The starting design is a 74-residue minibinder that lays two helices against a largely helical face of its target, baseplate assembly protein W.

Target sequence: MLGMDRRTGRFISGTEQLASRLLQVFTTQLSSRSRRRLFGSNVPDALARLTNQALVLQVKAEMFDAMLNPANGVLDFKPTRIQFEVVTDGLHAHIDGRWRGSDITVRVPIYDQ

Starting binder sequence: DVSAEPLKNLFADLEDLLSMIKAVKDPAVKQENLGDARRLVNMAKRLLYKYLKKERPKYARKADKMLREISALQ

Predicted starting complex, target first:
Amino acid sequence: MLGMDRRTGRFISGTEQLASRLLQVFTTQLSSRSRRRLFGSNVPDALARLTNQALVLQVKAEMFDAMLNPANGVLDFKPTRIQFEVVTDGLHAHIDGRWRGSDITVRVPIYDQ
Amino acid sequence: DVSAEPLKNLFADLEDLLSMIKAVKDPAVKQENLGDARRLVNMAKRLLYKYLKKERPKYARKADKMLREISALQ
């Protein structure tokens, strides 16, 4: 499930594209692309150093900064809360926010190995 | 003006982190964690000034209180 209306519990069409855009932002290190140097986030660097609870909060802060950065082209989504779910093969972010007039939760598998 | 809700939730998480750090027994580990907490509060404060205007004074006071608490423990 990639996107769900928090009020009704119904899946919302098209959230796969939002999740894909967010995943690209969170998995691309800033200045790692020669043509789009302002695109991306510091999430990959924060994840590489994730060794304690303080670094979990650093990842949340970097994700909020990235979603609010106009260069990333995801301002149609207005985030409010991030919760992490550790799964057997990775890390999933559950991001609450407002998108296209609805309050939704979007799941983004920001680390899946 | 960006909604305050993302920063409200981030600050609540930072308060929980600081509470856990206060319980750390090893002085060297505690000081390292306090350094991390200071960096995180300063990062949250930068996001506050970068994106929030309406509720900025409220959350700036919360951040400054936390920075004072961290300094008192260092």
């Amino acid at each position: 499930m990639l996107g769900m209306d928090r009020r009704t519990g119904r899946f919302i069409s098209g959230t796969e594209q939002l999740a894909s855009r967010l995943l690209q932002v969170f998995t691309t290190q800033l200045s790692s692309r020669s043509r789009r140097r302002l695109f991306g986030s510091n999430v990959p660097d924060a994840l590489a150093r994730l060794t304690n609870q303080a670094l979990v909060l650093q990842v949340k802060a970097e994700m909020f900064d990235a979603m609010l950065n106009p260069a990333n082209g995801v301002l149609d989504f207005k985030p409010t809360r991030i919760q992490f779910e550790v799964v057997t093969d990775g890390l999933h972010a559950h991001i609450d926010g407002r998108w296209r007039g609805s309050d939704i939760t979007v799941r983004v598998p920001i680390y899946d190995q | 003006d960006v909604s305050a809700e993302p920063l409200k939730n981030l600050f609540a998480d930072l308060e929980d982190l600081l509470s856990m750090i206060k319980a750390v027994k090893d002085p060297a580990v505690k000081q390292e964690n306090l350094g991390d907490a200071r960096r995180l509060v300063n990062m949250a404060k930068r996001l506050l000034y970068k994106y929030l205007k309406k509720e900025r004074p409220k959350y700036a006071r919360k951040a400054d209180k936390m920075l004072r608490e961290i300094s008192a423990l260092q």

The binder's first helix runs from target Thr80 past Ala61 to Leu57 and Gln53, and its second returns from target Ala54 toward Asp65 and Leu68. Every structure and binding outcome described here is a computational prediction, not a measurement. Each candidate is made from, and compared with, the best design so far, called the template.

The predicted outcome of L17F/E32K is better engagement of the target. Binder Phe17 keeps the leucine's contacts with target Gln53 and Leu57 and adds Ala54, while binder Lys32 only grazes target Asn52. The broader ring is the likelier cause, although the replacements are not tested separately. This candidate becomes the template.

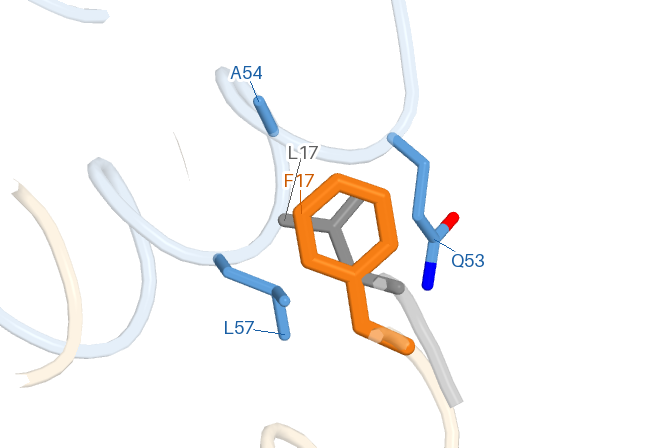
L17F beside target Gln53, Ala54 and Leu57, with the old side chain gray, the new one orange and target residues blue. Only one of the repeated predictions is pictured each time, with dashes for its possible hydrogen bonds; only those that persist from model to model count as bonds in the text.

Modelled binding strength for V2Y/L40H seems far lower than for the template. Binder Val2 ordinarily touches target Leu68, and binder Leu40 sits against target Ala54, Leu57 and Gln58. The candidate cannot be placed reliably. A polar imidazole may suit that largely nonpolar patch poorly, but either replacement could be responsible.

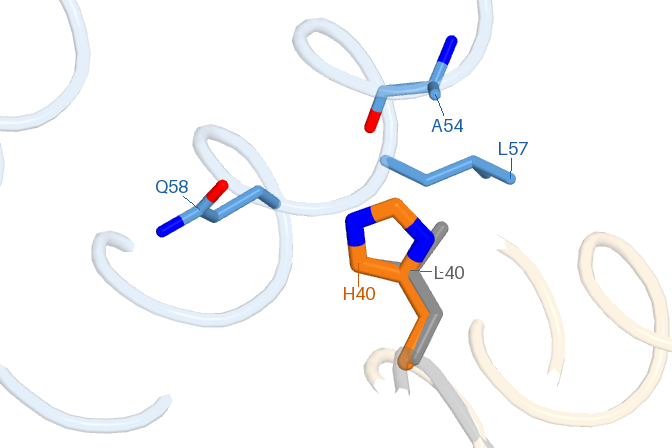
L40H beside target Ala54, Leu57 and Gln58.

When E5P/R39E is introduced, predicted binding holds about steady, and the template is kept. Binder Pro5 rests on target Thr80 as the glutamate does. Replacing binder Arg39 removes a hydrogen bond to target Gln58 but also a positive charge near target Arg49, effects that may cancel.

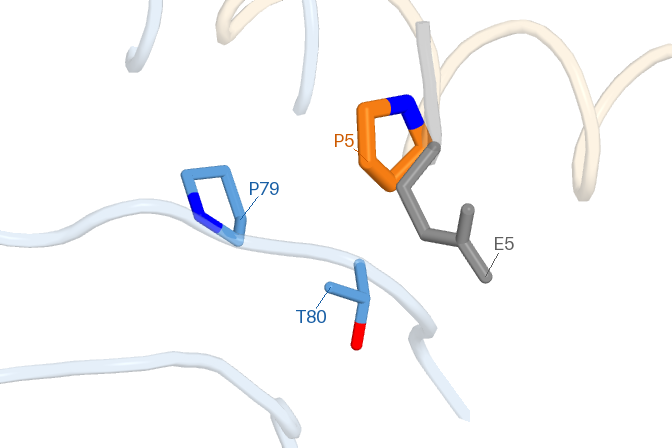
E5P beside target Pro79 and Thr80.

L40E/Y51E greatly weakens predicted affinity and leaves no dependable binding geometry. In the template, binder Tyr51 hydrogen-bonds to both the backbone and side chain of target Asp65 and lies against Leu68 and Asn69. A carboxylate here could repel Asp65, while another in place of binder Leu40 would be costly to bury against target Leu57.

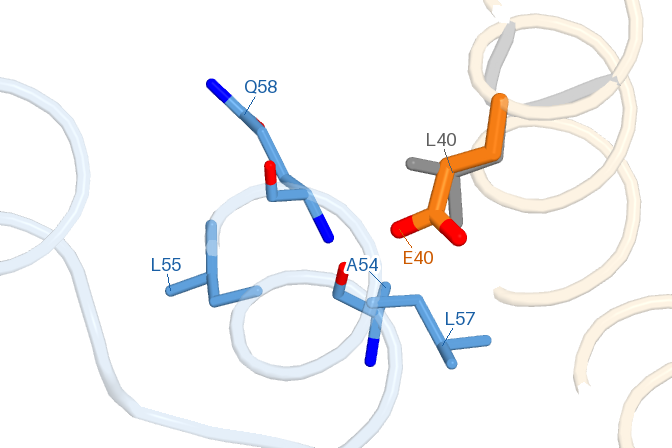
L40E, overlaid on the template's pose, beside target Ala54, Leu55, Leu57 and Gln58.

For D13Q/K50N, the computed consequence is a large loss in complex formation, with no credible docked arrangement. The template has salt bridges from binder Asp13 to target Lys60 and from binder Lys50 to target Asp65. Neutral amides cannot reproduce this charge pairing, which suggests that at least one of the bridges matters.

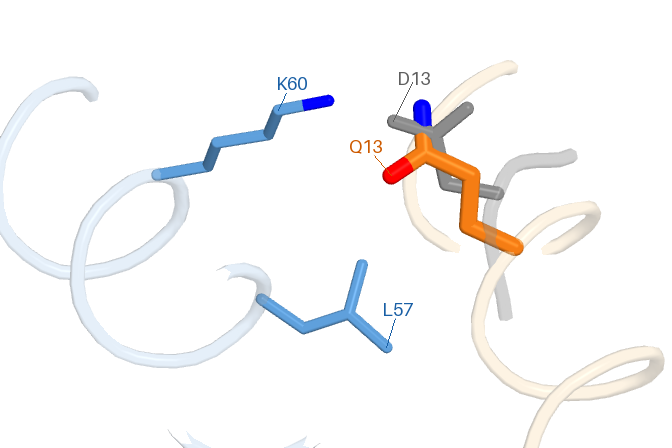
D13Q beside target Leu57 and Lys60.

The verdict on F17H/L40F is poorer predicted binding. Binder His17 retains target Leu57 but gives up Gln53 and Ala54. Binder Phe40 keeps the leucine's partners and adds target Leu55, yet neighboring binder Arg39 and Met43 lose hold of target Gln58 and Ala61, respectively. Both reduced coverage by histidine and crowding by phenylalanine are plausible.

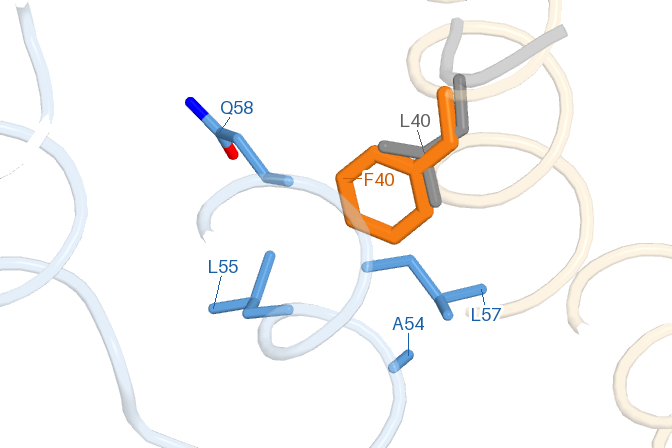
L40F beside target Ala54, Leu55, Leu57 and Gln58.

The outcome of Y51N is a large predicted loss of engagement, and the binder's placement becomes uncertain. This single replacement isolates the importance of binder Tyr51. Asparagine can form hydrogen bonds, but it is probably too short to reach target Asp65 while also covering Leu68 and Asn69.

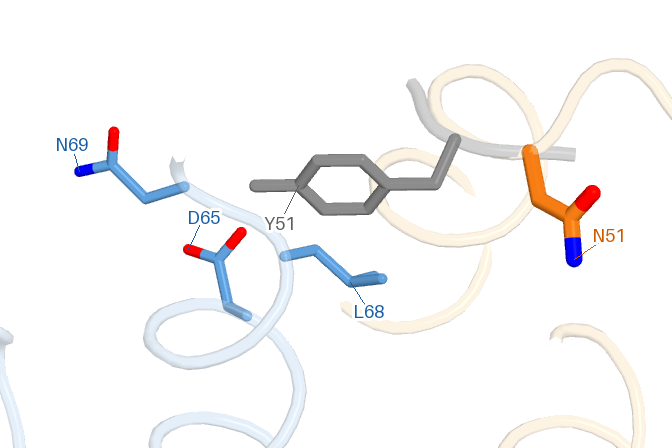
Y51N beside target Asp65, Leu68 and Asn69.

Computed binding strength for L10F/N33S is far higher than for the template. Where binder Leu10 meets only target Ala61, Phe10 spans Leu57, Lys60 and Ala61. Binder Ser33 just brushes target Leu50, while binder Met20 and Val29 gain contacts with target Leu50 and Leu47, respectively. The small Ala61 may leave room for a ring to settle among its larger neighbors, although the serine could also contribute. Both replacements enter the template.

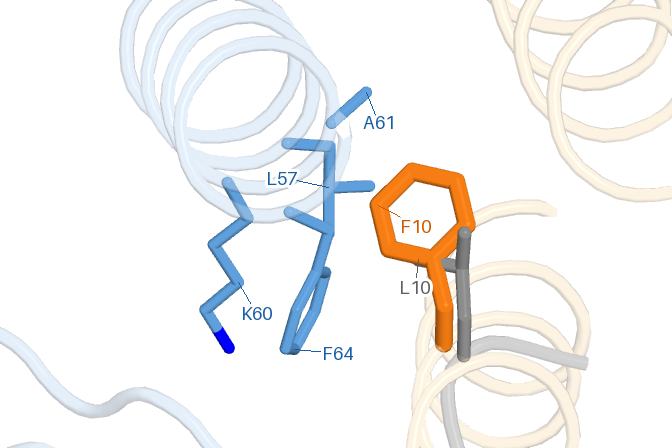
L10F beside target Leu57, Lys60, Ala61 and Phe64.

When R39E/L47A is introduced, predicted binding declines sharply, and no trustworthy complex emerges. The binder's Leu47 normally covers target Ala61 and Asp65, a span that alanine is unlikely to match. Because R39E is tolerated alongside E5P in an earlier template, suspicion falls mainly on the shortened leucine.

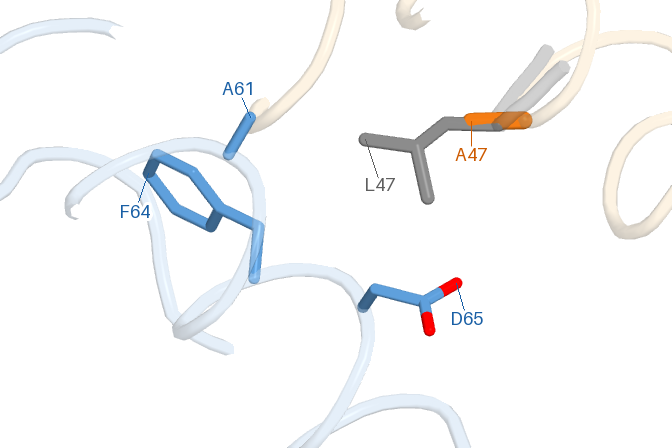
Binder L47A beside target Ala61, Phe64 and Asp65.

L7F improves expected affinity for the target. Binder Leu7 has no consistent partner across the interface, whereas Phe7 reaches target Leu68. The longer aromatic side chain presumably extends the hydrophobic cover that binder Val2 and Tyr51 already give this leucine. The replacement is carried forward.

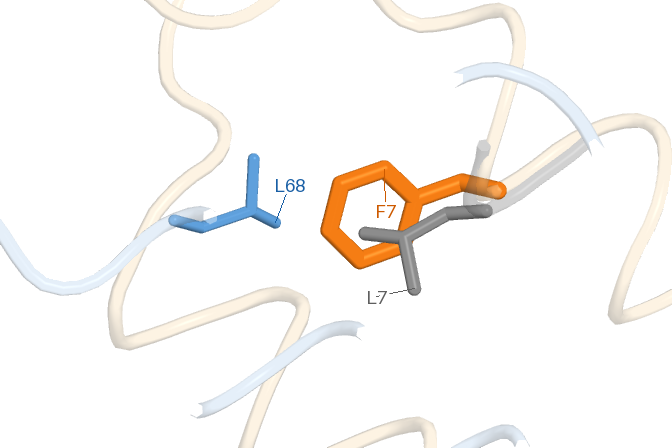
L7F beside target Leu68.

For L40K, the modelled consequence is a loss in complex formation. Binder Lys40 still lies along target Ala54, Leu57 and Gln58, but the hydrogen bond from binder Arg39 to target Gln58 disappears, as does binder Asp13's contact with target Leu57. Lysine's methylene chain may partly imitate leucine, while its charge is harder to accommodate.

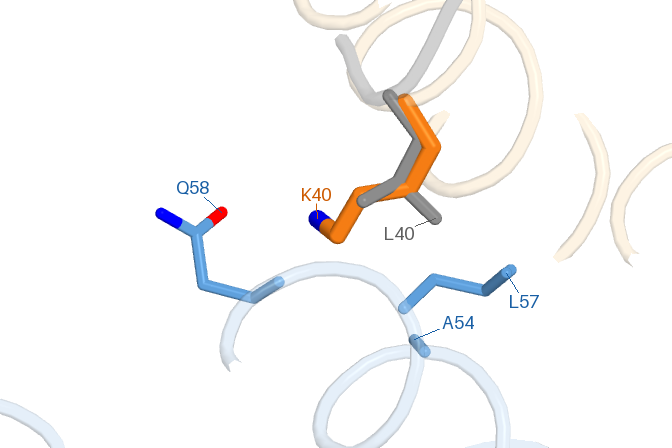
L40K beside target Ala54, Leu57 and Gln58.

The verdict on L14W/Y51V is much poorer predicted binding, without a well-defined complex. Valine lacks the hydroxyl and reach that binder Tyr51 offers target Asp65, which, judging from Y51N, could be explanation enough. Binder Leu14 only skims target Leu57, and the effect of tryptophan there remains unresolved.

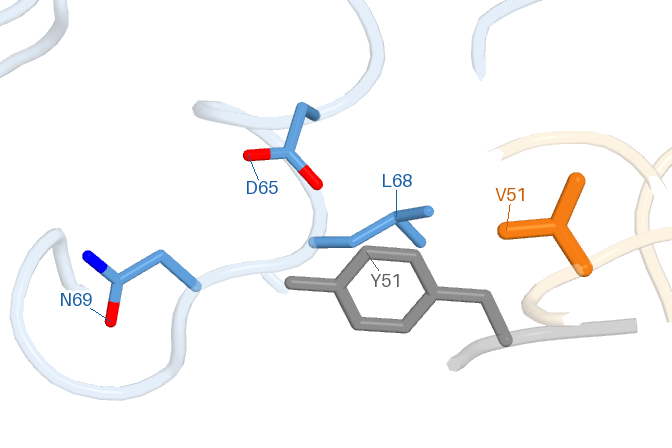
Y51V beside target Asp65, Leu68 and Asn69.

The computed outcome of F7G/F10Y is a severe loss of engagement, with no reliable orientation for the binder. Glycine removes the binder ring that touches target Leu68 and may loosen the first helix. Tyrosine adds a hydroxyl that could lack room or a partner among target Leu57, Lys60 and Ala61. Their shares of the loss cannot be separated.

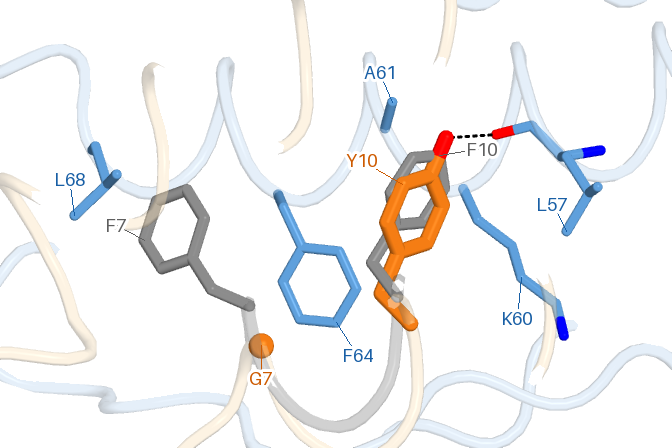
F7G/F10Y beside target Leu57, Lys60, Ala61, Phe64 and Leu68.

Predicted binding strength for M20N seems about level with the template, which stays unchanged. Binder Met20 leans on target Leu50 and Gln53, whereas Asn20 hydrogen-bonds to Gln53, as binder Asp16 now does too. Polar bonding apparently compensates for lost packing toward this end of the interface.

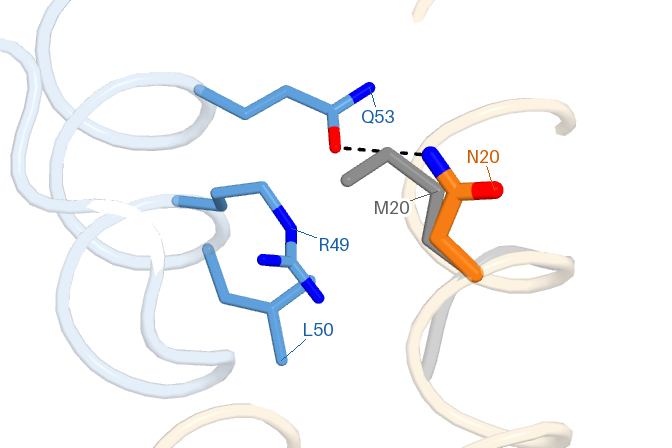
M20N beside target Arg49, Leu50 and Gln53.

When F10L/V29E is introduced, modelled binding declines. Binder Leu10 again touches only target Ala61, releasing Leu57 and Lys60, and binder Glu29 loses the valine's contact with target Leu47. Binder Phe17 and Met20 also part from target Leu50. Reduced nonpolar contact in either region could account for the decline.

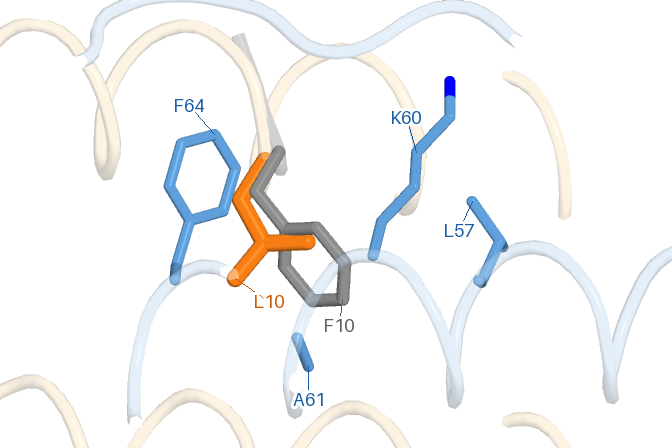
F10L beside target Leu57, Lys60, Ala61 and Phe64.

F10R markedly weakens predicted affinity, leaving no convincing bound structure. Arginine would bring a positive charge to the place where binder Phe10 meets target Leu57, Lys60 and Ala61. The cost of stripping water from that charge, and repulsion by the lysine, are likely reasons.

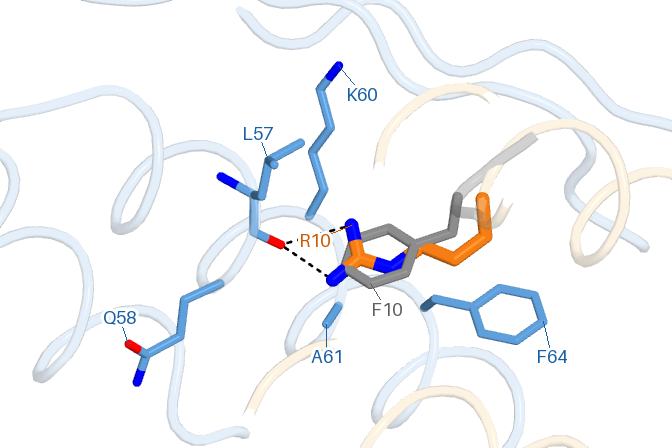
F10R beside target Leu57, Gln58, Lys60, Ala61 and Phe64.

For P6D/K32M, the expected consequence is a large loss in complex formation, and the binder cannot be positioned with confidence. In the template, binder Pro6 nestles against target Phe64 and Thr80, while binder Lys32 hardly reaches target Thr51. A carboxylate facing the aromatic ring is therefore the more probable cause, though it is not tested alone.

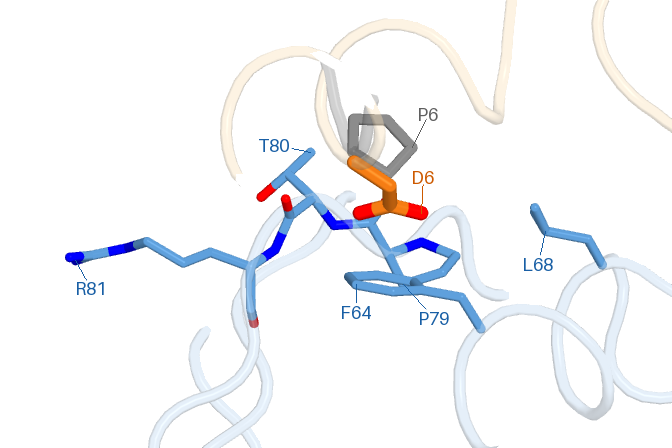
P6D, overlaid on the template's pose, beside target Phe64, Leu68, Pro79, Thr80 and Arg81.

The verdict on E5K is that predicted binding is essentially unaffected, and the replacement is not retained. Binder Lys5 touches target Thr80, as glutamate and proline do, so this contact appears indifferent to charge.

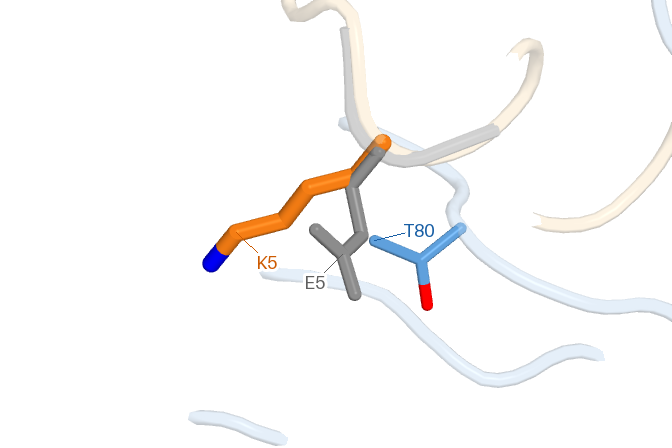
E5K beside target Thr80.

The best design overall carries L7F/L10F/L17F/E32K/N33S. Its interface is modelled with confidence, and it is predicted to bind far better than the starting design.

Final binder sequence: DVSAEPFKNFFADLEDFLSMIKAVKDPAVKQKSLGDARRLVNMAKRLLYKYLKKERPKYARKADKMLREISALQ

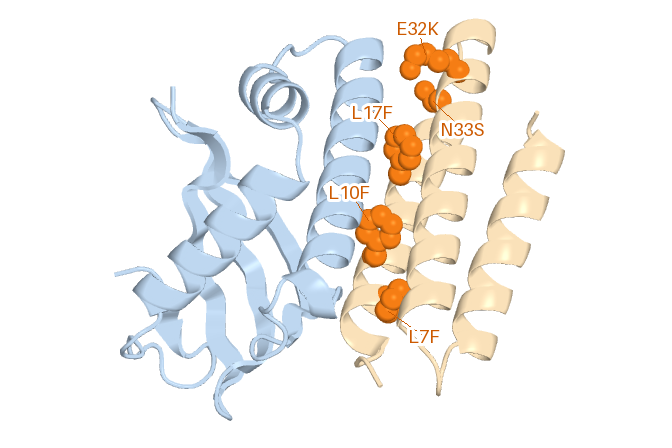
The whole final complex, with the target pale blue, the binder pale orange and side chains that differ from the start shown as orange spheres.

Against this target, the predictions favor a first helix that presents phenylalanines: binder Phe7 to target Leu68, binder Phe10 to target Leu57, Lys60 and Ala61, and binder Phe17 to the target surface from Leu50 to Leu57. On the second helix, they favor binder Tyr51, which combines packing with hydrogen bonds to target Asp65, and an uncharged aliphatic Leu40. Paired replacements also argue, less directly, for keeping binder Pro6 and Leu47, along with the Asp13 and Lys50 that complement target Lys60 and Asp65.

Binder positions 5 and 20 allow more latitude. The clearest changes to avoid are a positive charge at binder position 10 or 40 and a short side chain at position 51. Acidic residues at binder positions 6 and 40 are also suspect, since both face largely nonpolar parts of the target.